Target, a DUF4352 domain-containing protein from Halostella: MRRRRLLGALTAGVGAFGGCLDRARSDPGTATDDETSTDGTTDDDGAYAGVTVERAEATPEYVASNSPDSIGTYGERDEQYVIASVTADGTPAPPRAAFRLRIGDRSIPPTTEVGGMGERLWDYGDPYDSENGEGWVAFEVAKPLDAEGARLTWPGGGHELDEGAVERLSRPPTTFEVRGFDAPESMALDETVTAELTVANVGDADGTFVAAVNRTGPSIAYTPEARISLDVPAGETTTWVYESGPDDRYADPSDGSEGLQMIVRLRWRDGSLSREIAVETE

Starting design, an 88-residue minibinder: GKILLAIVELFSKDEPPEEISVYLNEDGSVEVEGSSAPATLESAEVKDDILRLTVELGGKTYKVGVPLDHPRFPTPDLFKKNLLKAAA

Computed backbone of the complex, before any changes:
Amino acid sequence: MRRRRLLGALTAGVGAFGGCLDRARSDPGTATDDETSTDGTTDDDGAYAGVTVERAEATPEYVASNSPDSIGTYGERDEQYVIASVTADGTPAPPRAAFRLRIGDRSIPPTTEVGGMGERLWDYGDPYDSENGEGWVAFEVAKPLDAEGARLTWPGGGHELDEGAVERLSRPPTTFEVRGFDAPESMALDETVTAELTVANVGDADGTFVAAVNRTGPSIAYTPEARISLDVPAGETTTWVYESGPDDRYADPSDGSEGLQMIVRLRWRDGSLSREIAVETE
Amino acid sequence: GKILLAIVELFSKDEPPEEISVYLNEDGSVEVEGSSAPATLESAEVKDDILRLTVELGGKTYKVGVPLDHPRFPTPDLFKKNLLKAAA
Repeated sequence: MRRRRLLGALTAGVGAFGGCLDRARSDPGTATDDETSTDGTTDDDGAYAGVTVERAEATPEYVASNSPDSIGTYGERDEQYVIASVTADGTPAPPRAAFRLRIGDRSIPPTTEVGGMGERLWDYGDPYDSENGEGWVAFEVAKPLDAEGARLTWPGGGHELDEGAVERLSRPPTTFEVRGFDAPESMALDETVTAELTVANVGDADGTFVAAVNRTGPSIAYTPEARISLDVPAGETTTWVYESGPDDRYADPSDGSEGLQMIVRLRWRDGSLSREIAVETE
Repeated sequence: GKILLAIVELFSKDEPPEEISVYLNEDGSVEVEGSSAPATLESAEVKDDILRLTVELGGKTYKVGVPLDHPRFPTPDLFKKNLLKAAA
């Protein structure tokens, strides 16, 4: 099951949407995946029909489940990831191992070690499985990686990553500072709360700030809320806005409840912080 | 076996929250485990797809909910079915 993304309302003119729009530029599988379906001959030919790349991105870190009801960030500073959402409705569907990421002279196999608990990635769901014919496929590469282009390939087809994704691969690591995460001290039970994150890129290279947001309360267990993927040019500061409110079904306090509050929890590579918001029941 | 169903924070005014892990056994029974202090499950009740727990920890009693229809981490069907059957 897919959830809406909670990337926040404010990404100041940076290529965040450009990086998220690479699916819209995908052409290789768009027009004819149903017209070239085959039945049982692919093993002899080594080609697969009916493969579509629904989206693909280059990201320095990924967000995945770290418990049944929470998310965290993953990835080493000197590595980065290409993650694609793939569907395959031909017969047979390719195994995951048939996919490659082609960058220059290199042909990189999929990683088998991506994902937290249950290998679920935020925004990508479950890993690709040839029996279901859908899921994510991911590739781990060095950061930076100079490339004039990058292509996801399988026997019989391919999908070119857009220029924004290729440019992101060339970026060396940078350093971020979280300057603030401003939230109200209290909220009404039926209110939508906002909290404003402020992030500065204090390094020498353009970069993407990746973080995970979880919520606890009022009277409810952890709830994964958002993946943050925020482009911040070198030397600049950018904001992101969290929006959420209590679920009236879950936050039905009875008489005698005390200390009703919501906690919004931010976690990123270099730290974590939280904001406690008192929930008023009157 | 059993699954880790949820991680729950137990809020108390003017104190840092305590944390418990909530486990669901295949037979539908519920267990809790405190991360830093012992926790005792006093009651568990299912209402409106919420597992409502009353937990004692550190001399205090807490009431918290665990959603059973969480879209990102659906409870396996067998475990949920047995929980609902046992709680009815």

All structures and outcomes here were computed rather than measured, and real binding may differ.

The site centred on the target's stretch from T216 to P224. The binder's first and sixth strands met it backbone to backbone, with binder I7 hydrogen-bonded to target Y222 and binder G65 to target S219 and A221. Nearby, binder F11 lay against target T216, Q261 and I263, and binder E9 paired with target R265. Binder I50 rested on target R249 and Y250, while the binder loop carrying R72 and F73 reached target S65, R120 and W122. Each design was compared with the baseline, meaning the best design up to that point.

The first design changed D to L at position 69, in a binder loop, and binding to the target probably persisted unchanged. The aspartate had formed a salt bridge with target R249, whereas the uncharged leucine found no lasting partner. The binder moved, and its I50 also left R249. The salt bridge therefore seemed dispensable, as charge pairs open to water often are. The edit was not kept.

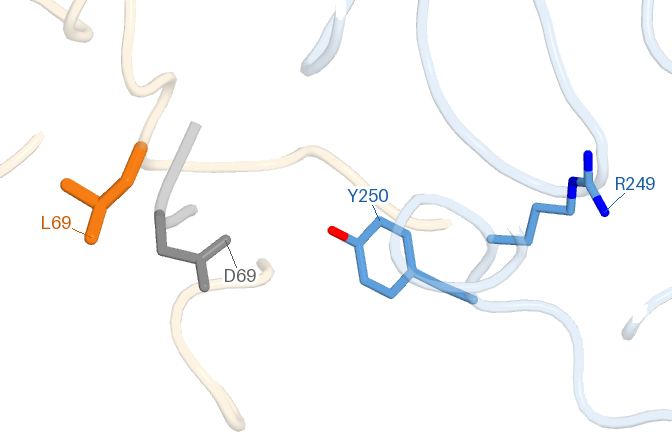
D to L at binder position 69 beside target R249 and Y250, with the old side chain in gray, the new one in orange and target residues in blue. In every panel, a dashed line is a polar contact in that particular model; a bond that most other predictions lack is treated as absent in the text.

Changing K to V at loop position 13 left the binder's predicted hold on the target about as it was. The lysine had no stable contact, and the valine only grazed target E258 and G259. As the binder resettled, the backbone of its D48 gained a hydrogen bond to target R249, while its E9 lost one to target T216. These small changes may have cancelled, and the baseline stood.

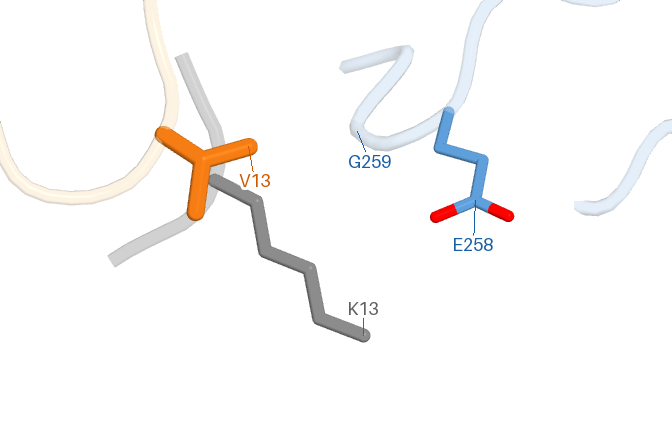
K to V at binder position 13, with target E258 and G259.

The next design changed P to S at loop position 71, and neither it nor the baseline emerged as the better predicted binder. Proline and serine alike lacked a steady partner on the target. The binder shifted, separating its I50 and D69 from target R249 and its H70 from target P224. The contacts did not explain why those losses cost so little. Proline was retained.

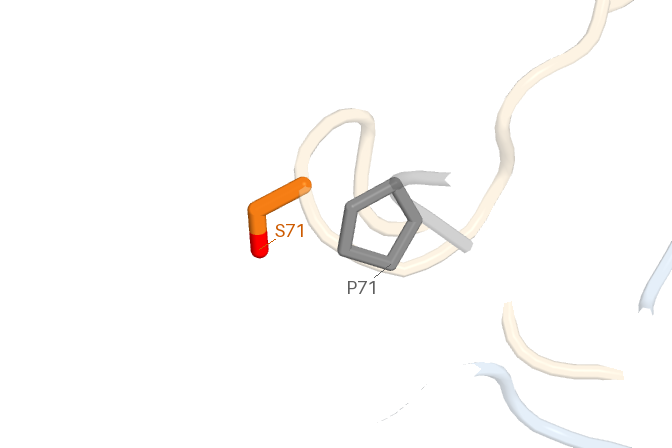
P to S at binder position 71, with the old binder laid onto the new pose and no target residue near enough to draw.

With F to L at loop position 11, binding was likely to be far poorer. The phenylalanine had spread across target T216, Q261 and I263, but the leucine variant could not be placed reliably on the target, so its contacts were unknown. A branched side chain may have fitted this surface less well than a flat ring; being hydrophobic was evidently not enough. F11 stayed.

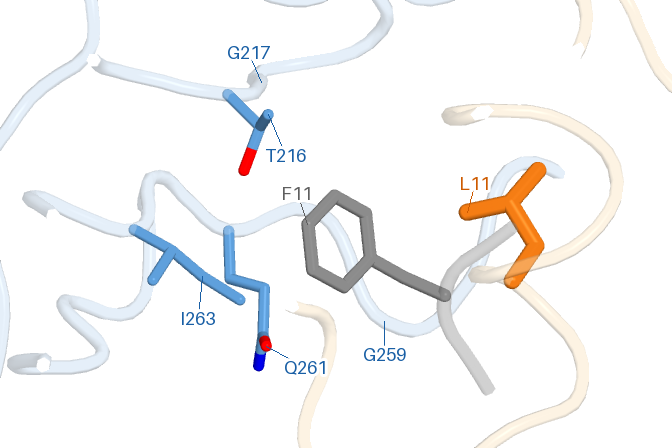
F to L at binder position 11, laid onto the earlier design's pose, with target T216, Q261 and I263.

For A to M at position 6, in the first strand, predicted affinity was lower than the baseline's. The alanine had only brushed target D69 and A221, and the variant had no trustworthy bound arrangement. A light contact need not mean spare room: the long methionine may have crowded the place where neighbouring binder I7 bonded to the target. The edit was dropped.

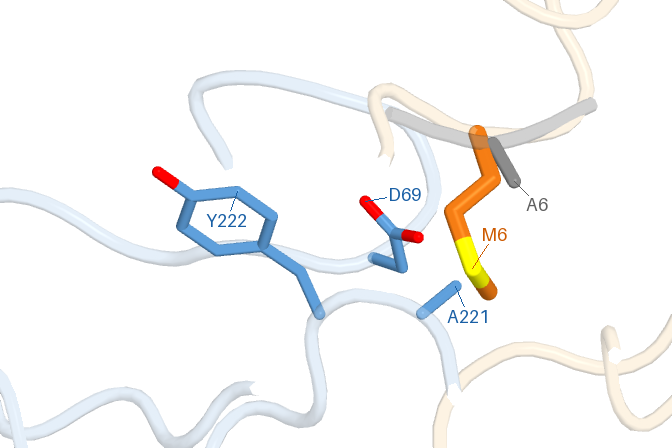
A to M at binder position 6, laid onto the earlier design's pose, with target D69, A221 and Y222.

Changing V to I at position 66, in the sixth strand, was expected to leave the binder about equally potent. Both side chains skimmed target A221, so the extra carbon added little. A shift gave binder D48 a backbone hydrogen bond to target R249, but cost binder E9 its hydrogen bond to target T216 and binder F11 its packing there. Valine remained.

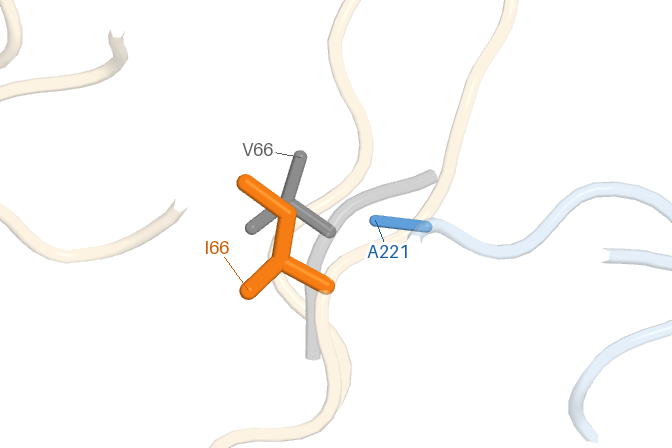
V to I at binder position 66, with target A221.

For G to E at position 65, in the same strand, binding probably deteriorated sharply. The glycine's backbone had paired with target S219 and A221, and with glutamate no dependable complex emerged. The acidic side chain may have been poorly accommodated beside this pairing, although there were no new contacts to confirm that. The starting design remained the baseline.

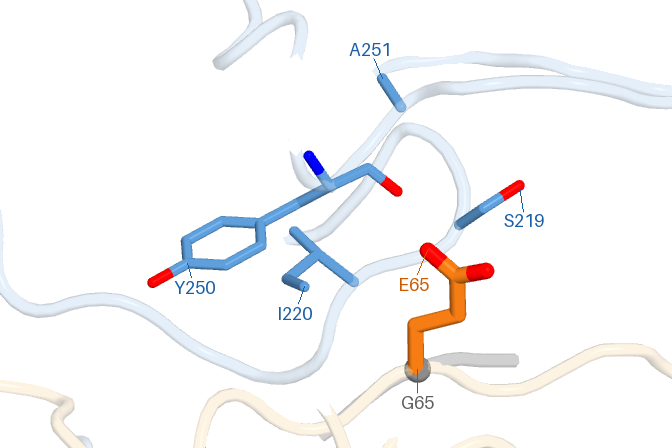
G to E at binder position 65, laid onto the earlier design's pose, with target S219, I220, Y250 and A251.

Changing R to F at loop position 72 made the binder's predicted hold tighter. The arginine had leaned on target W122 and made a backbone hydrogen bond to target R120. Phenylalanine preserved these contacts and also nestled against target S65, I71, R120 and L121. An uncharged ring plausibly suited this partly hydrophobic patch better than a positive charge next to the target's own arginine.

In the adjusted pose, binder P71 gained a backbone hydrogen bond to target R120 and binder F73 reached target S70, though binder F11 left target T216. This design became the baseline.

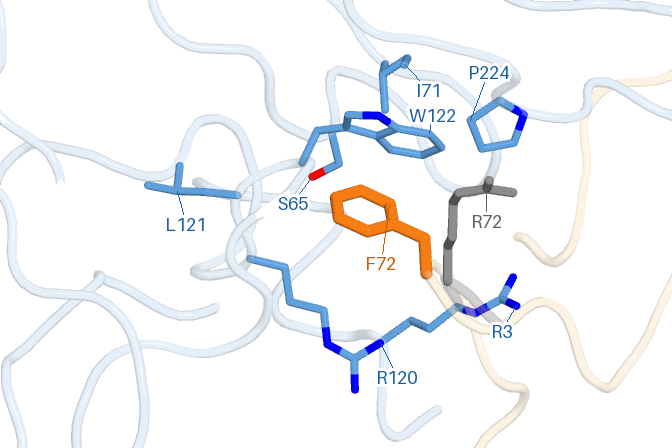
R to F at binder position 72, with target S65, I71, R120, L121 and W122.

The following design changed I to E at position 50, in the fifth strand, and the baseline was by far the better predicted binder of the two. Isoleucine had rested against target R249 and Y250, while the variant's placement was uncertain. Glutamate might look like a natural partner for arginine, but arginine's stem and tyrosine's ring also offer nonpolar surface, and covering it may have mattered more. I50 was kept.

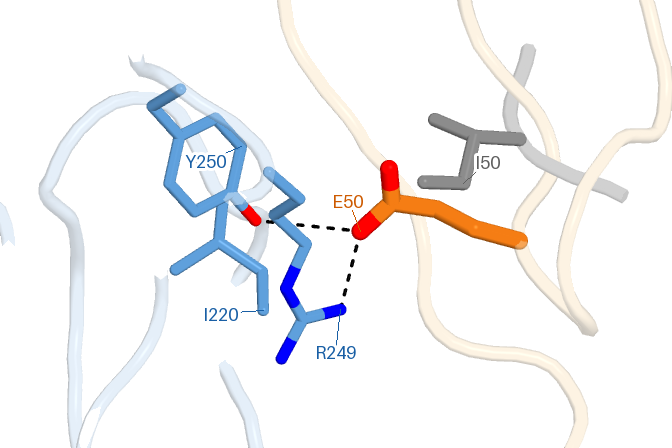
I to E at binder position 50, with target I220, R249 and Y250.

With F to Q at position 11, binding was likely to be comparable. In this baseline the ring lay on target Q261; glutamine instead touched target L260 and hydrogen-bonded to the backbone of Q261. Elsewhere, binder E9, K63 and F73 lost their packing against target Y222, D255 and S65, respectively. The hydrogen bond, which leucine's side chain could not offer, may have compensated for the ring, although leucine was tried on a different baseline. The edit was not carried forward.

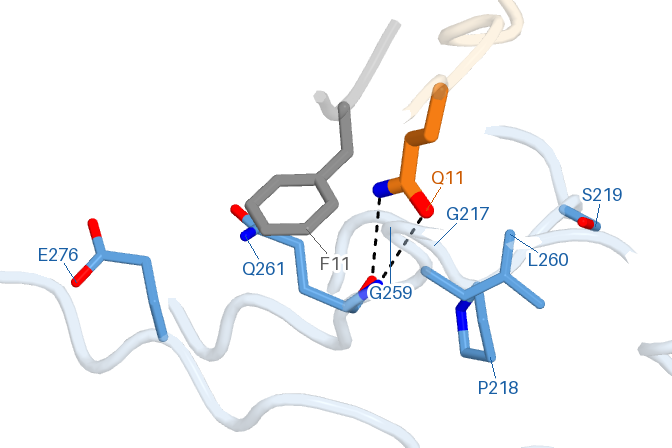
F to Q at binder position 11, with target G217, P218, L260 and Q261.

For P to I at loop position 74, modelled affinity was similar to the baseline's. Proline had scarcely reached target R120, whereas isoleucine settled against target P68 and M117. However, the binder moved: its F72 lost the backbone hydrogen bond to target R120, and its F73 came away from target S65 and P68. The new packing apparently came at the neighbours' expense, and proline stayed.

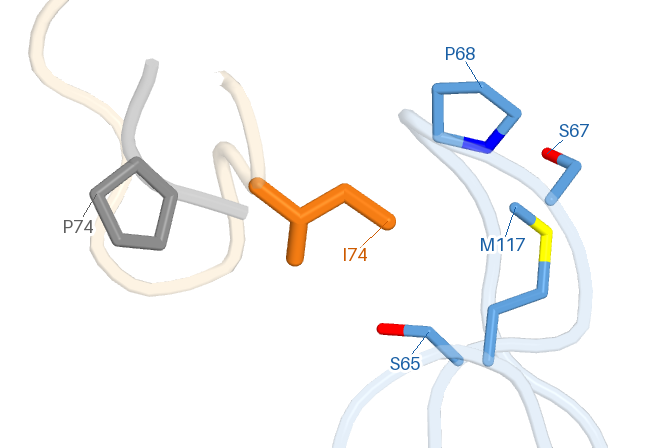
P to I at binder position 74, with the old binder laid onto the new pose, near target S65, S67, P68 and M117.

One design combined E to Q at position 9, in the first strand, with R to K at position 52, in the fifth, and was expected to bind about as potently as the baseline. Glutamine replaced the salt bridge to target R265 with a hydrogen bond and lay against target T216 instead of Y222. Lysine gave up the arginine's hydrogen bond to the backbone of target R249, keeping only a glancing contact. Neither original interaction seemed essential, though opposing effects could not be excluded. Neither edit was kept.

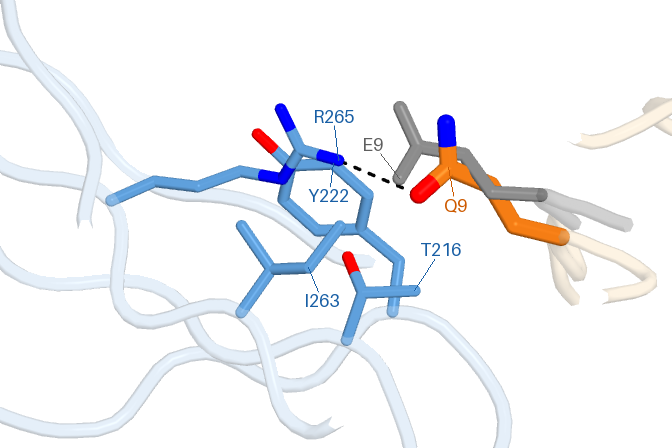
E to Q at binder position 9, with target T216, Y222, I263 and R265.

For F to Y at position 72, binding probably deteriorated. Tyrosine retained the backbone hydrogen bond to target R120 and the contact with W122, but lost the packing against target S65, I71, R120 and L121. The binder shifted, and its E9 left target Y222. Tyrosine's contacts thus matched those of the original arginine, suggesting that this patch disfavored a polar tip, even on an aromatic ring. F72 stayed.

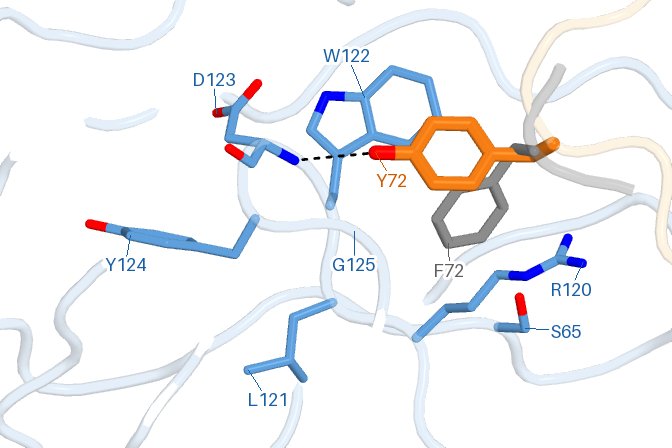
F to Y at binder position 72, with target S65, R120, L121 and W122.

Together, I to H at position 7 and G to K at position 65 tightened the predicted hold. In the baseline, binder I7 had a backbone hydrogen bond to target D69. In the shifted complex, histidine kept it, added a side-chain hydrogen bond to that aspartate, pressed against target D69 and Y222, and restored the backbone pairing with Y222. Lysine preserved the glycine's pairing with target S219 and A221, while lying along target Y250 and bonding to its backbone.

Both new side chains could donate hydrogen bonds to target oxygens, which may explain the gain, but neither edit could be credited alone. Lysine's fit also suggested that glutamate's trouble at position 65 had involved charge or shape more than size. Both edits entered the baseline.

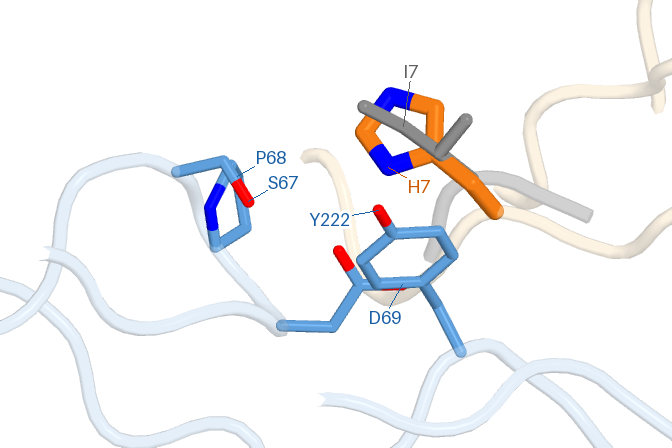
I to H at binder position 7, with target S67, P68, D69 and Y222.

Between that baseline and a design with E to A at position 9, the better predicted binder was the variant. Glutamate had contacted target T216 and formed a salt bridge with R265, whereas alanine only lightly met target T216, P218 and Y222. The gains lay elsewhere: binder F11 settled onto target G217 and P218, and binder E19 hydrogen-bonded to target Y222, although binder I50, K65 and P67 lost their packing on target Y250. The small side chain may have let neighbouring residues approach in a way that glutamate and the similarly sized glutamine did not. The edit was kept.

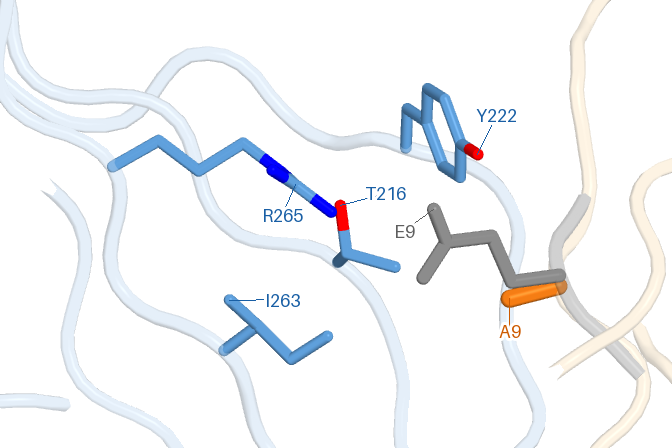
E to A at binder position 9, with target T216, Y222, I263 and R265.

The best design overall carried I to H at position 7, E to A at position 9, G to K at position 65 and R to F at position 72. It was predicted to bind far better than the start, and its interface was modelled with confidence.

Final design: GKILLAHVALFSKDEPPEEISVYLNEDGSVEVEGSSAPATLESAEVKDDILRLTVELGGKTYKVKVPLDHPFFPTPDLFKKNLLKAAA

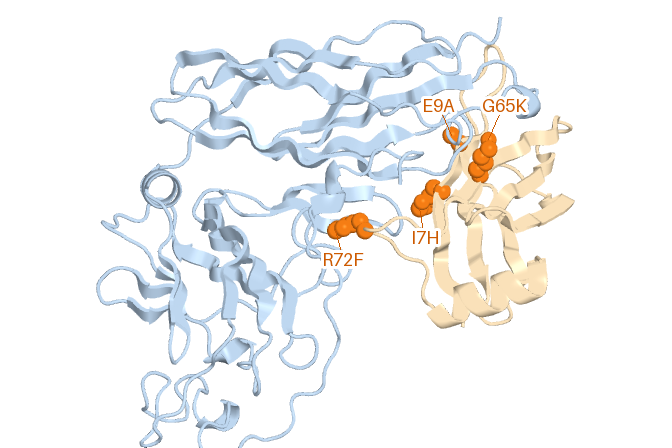
The whole final complex, with the target in pale blue, the binder in pale orange and side chains that differ from the start as orange spheres.

Against this target, the predictions favored backbone pairing from binder positions 7 and 65 to target S219, A221 and Y222. Histidine and lysine served well there as a pair, in the final complex reaching the acidic target residues D69 and D255, respectively. The predictions also favored phenylalanine at binder position 72, against target I71, L121 and W122, with binder F73 packed alongside. Binder position 50 suited nonpolar isoleucine, positions 6 and 9 suited small alanine, and position 11 accepted either phenylalanine or a hydrogen-bonding glutamine.

They disfavored glutamate at binder positions 50 and 65, methionine at 6, leucine at 11 and a polar tip at 72. The starting salt bridges to target R249 and R265 appeared to matter less than close packing around the paired backbones.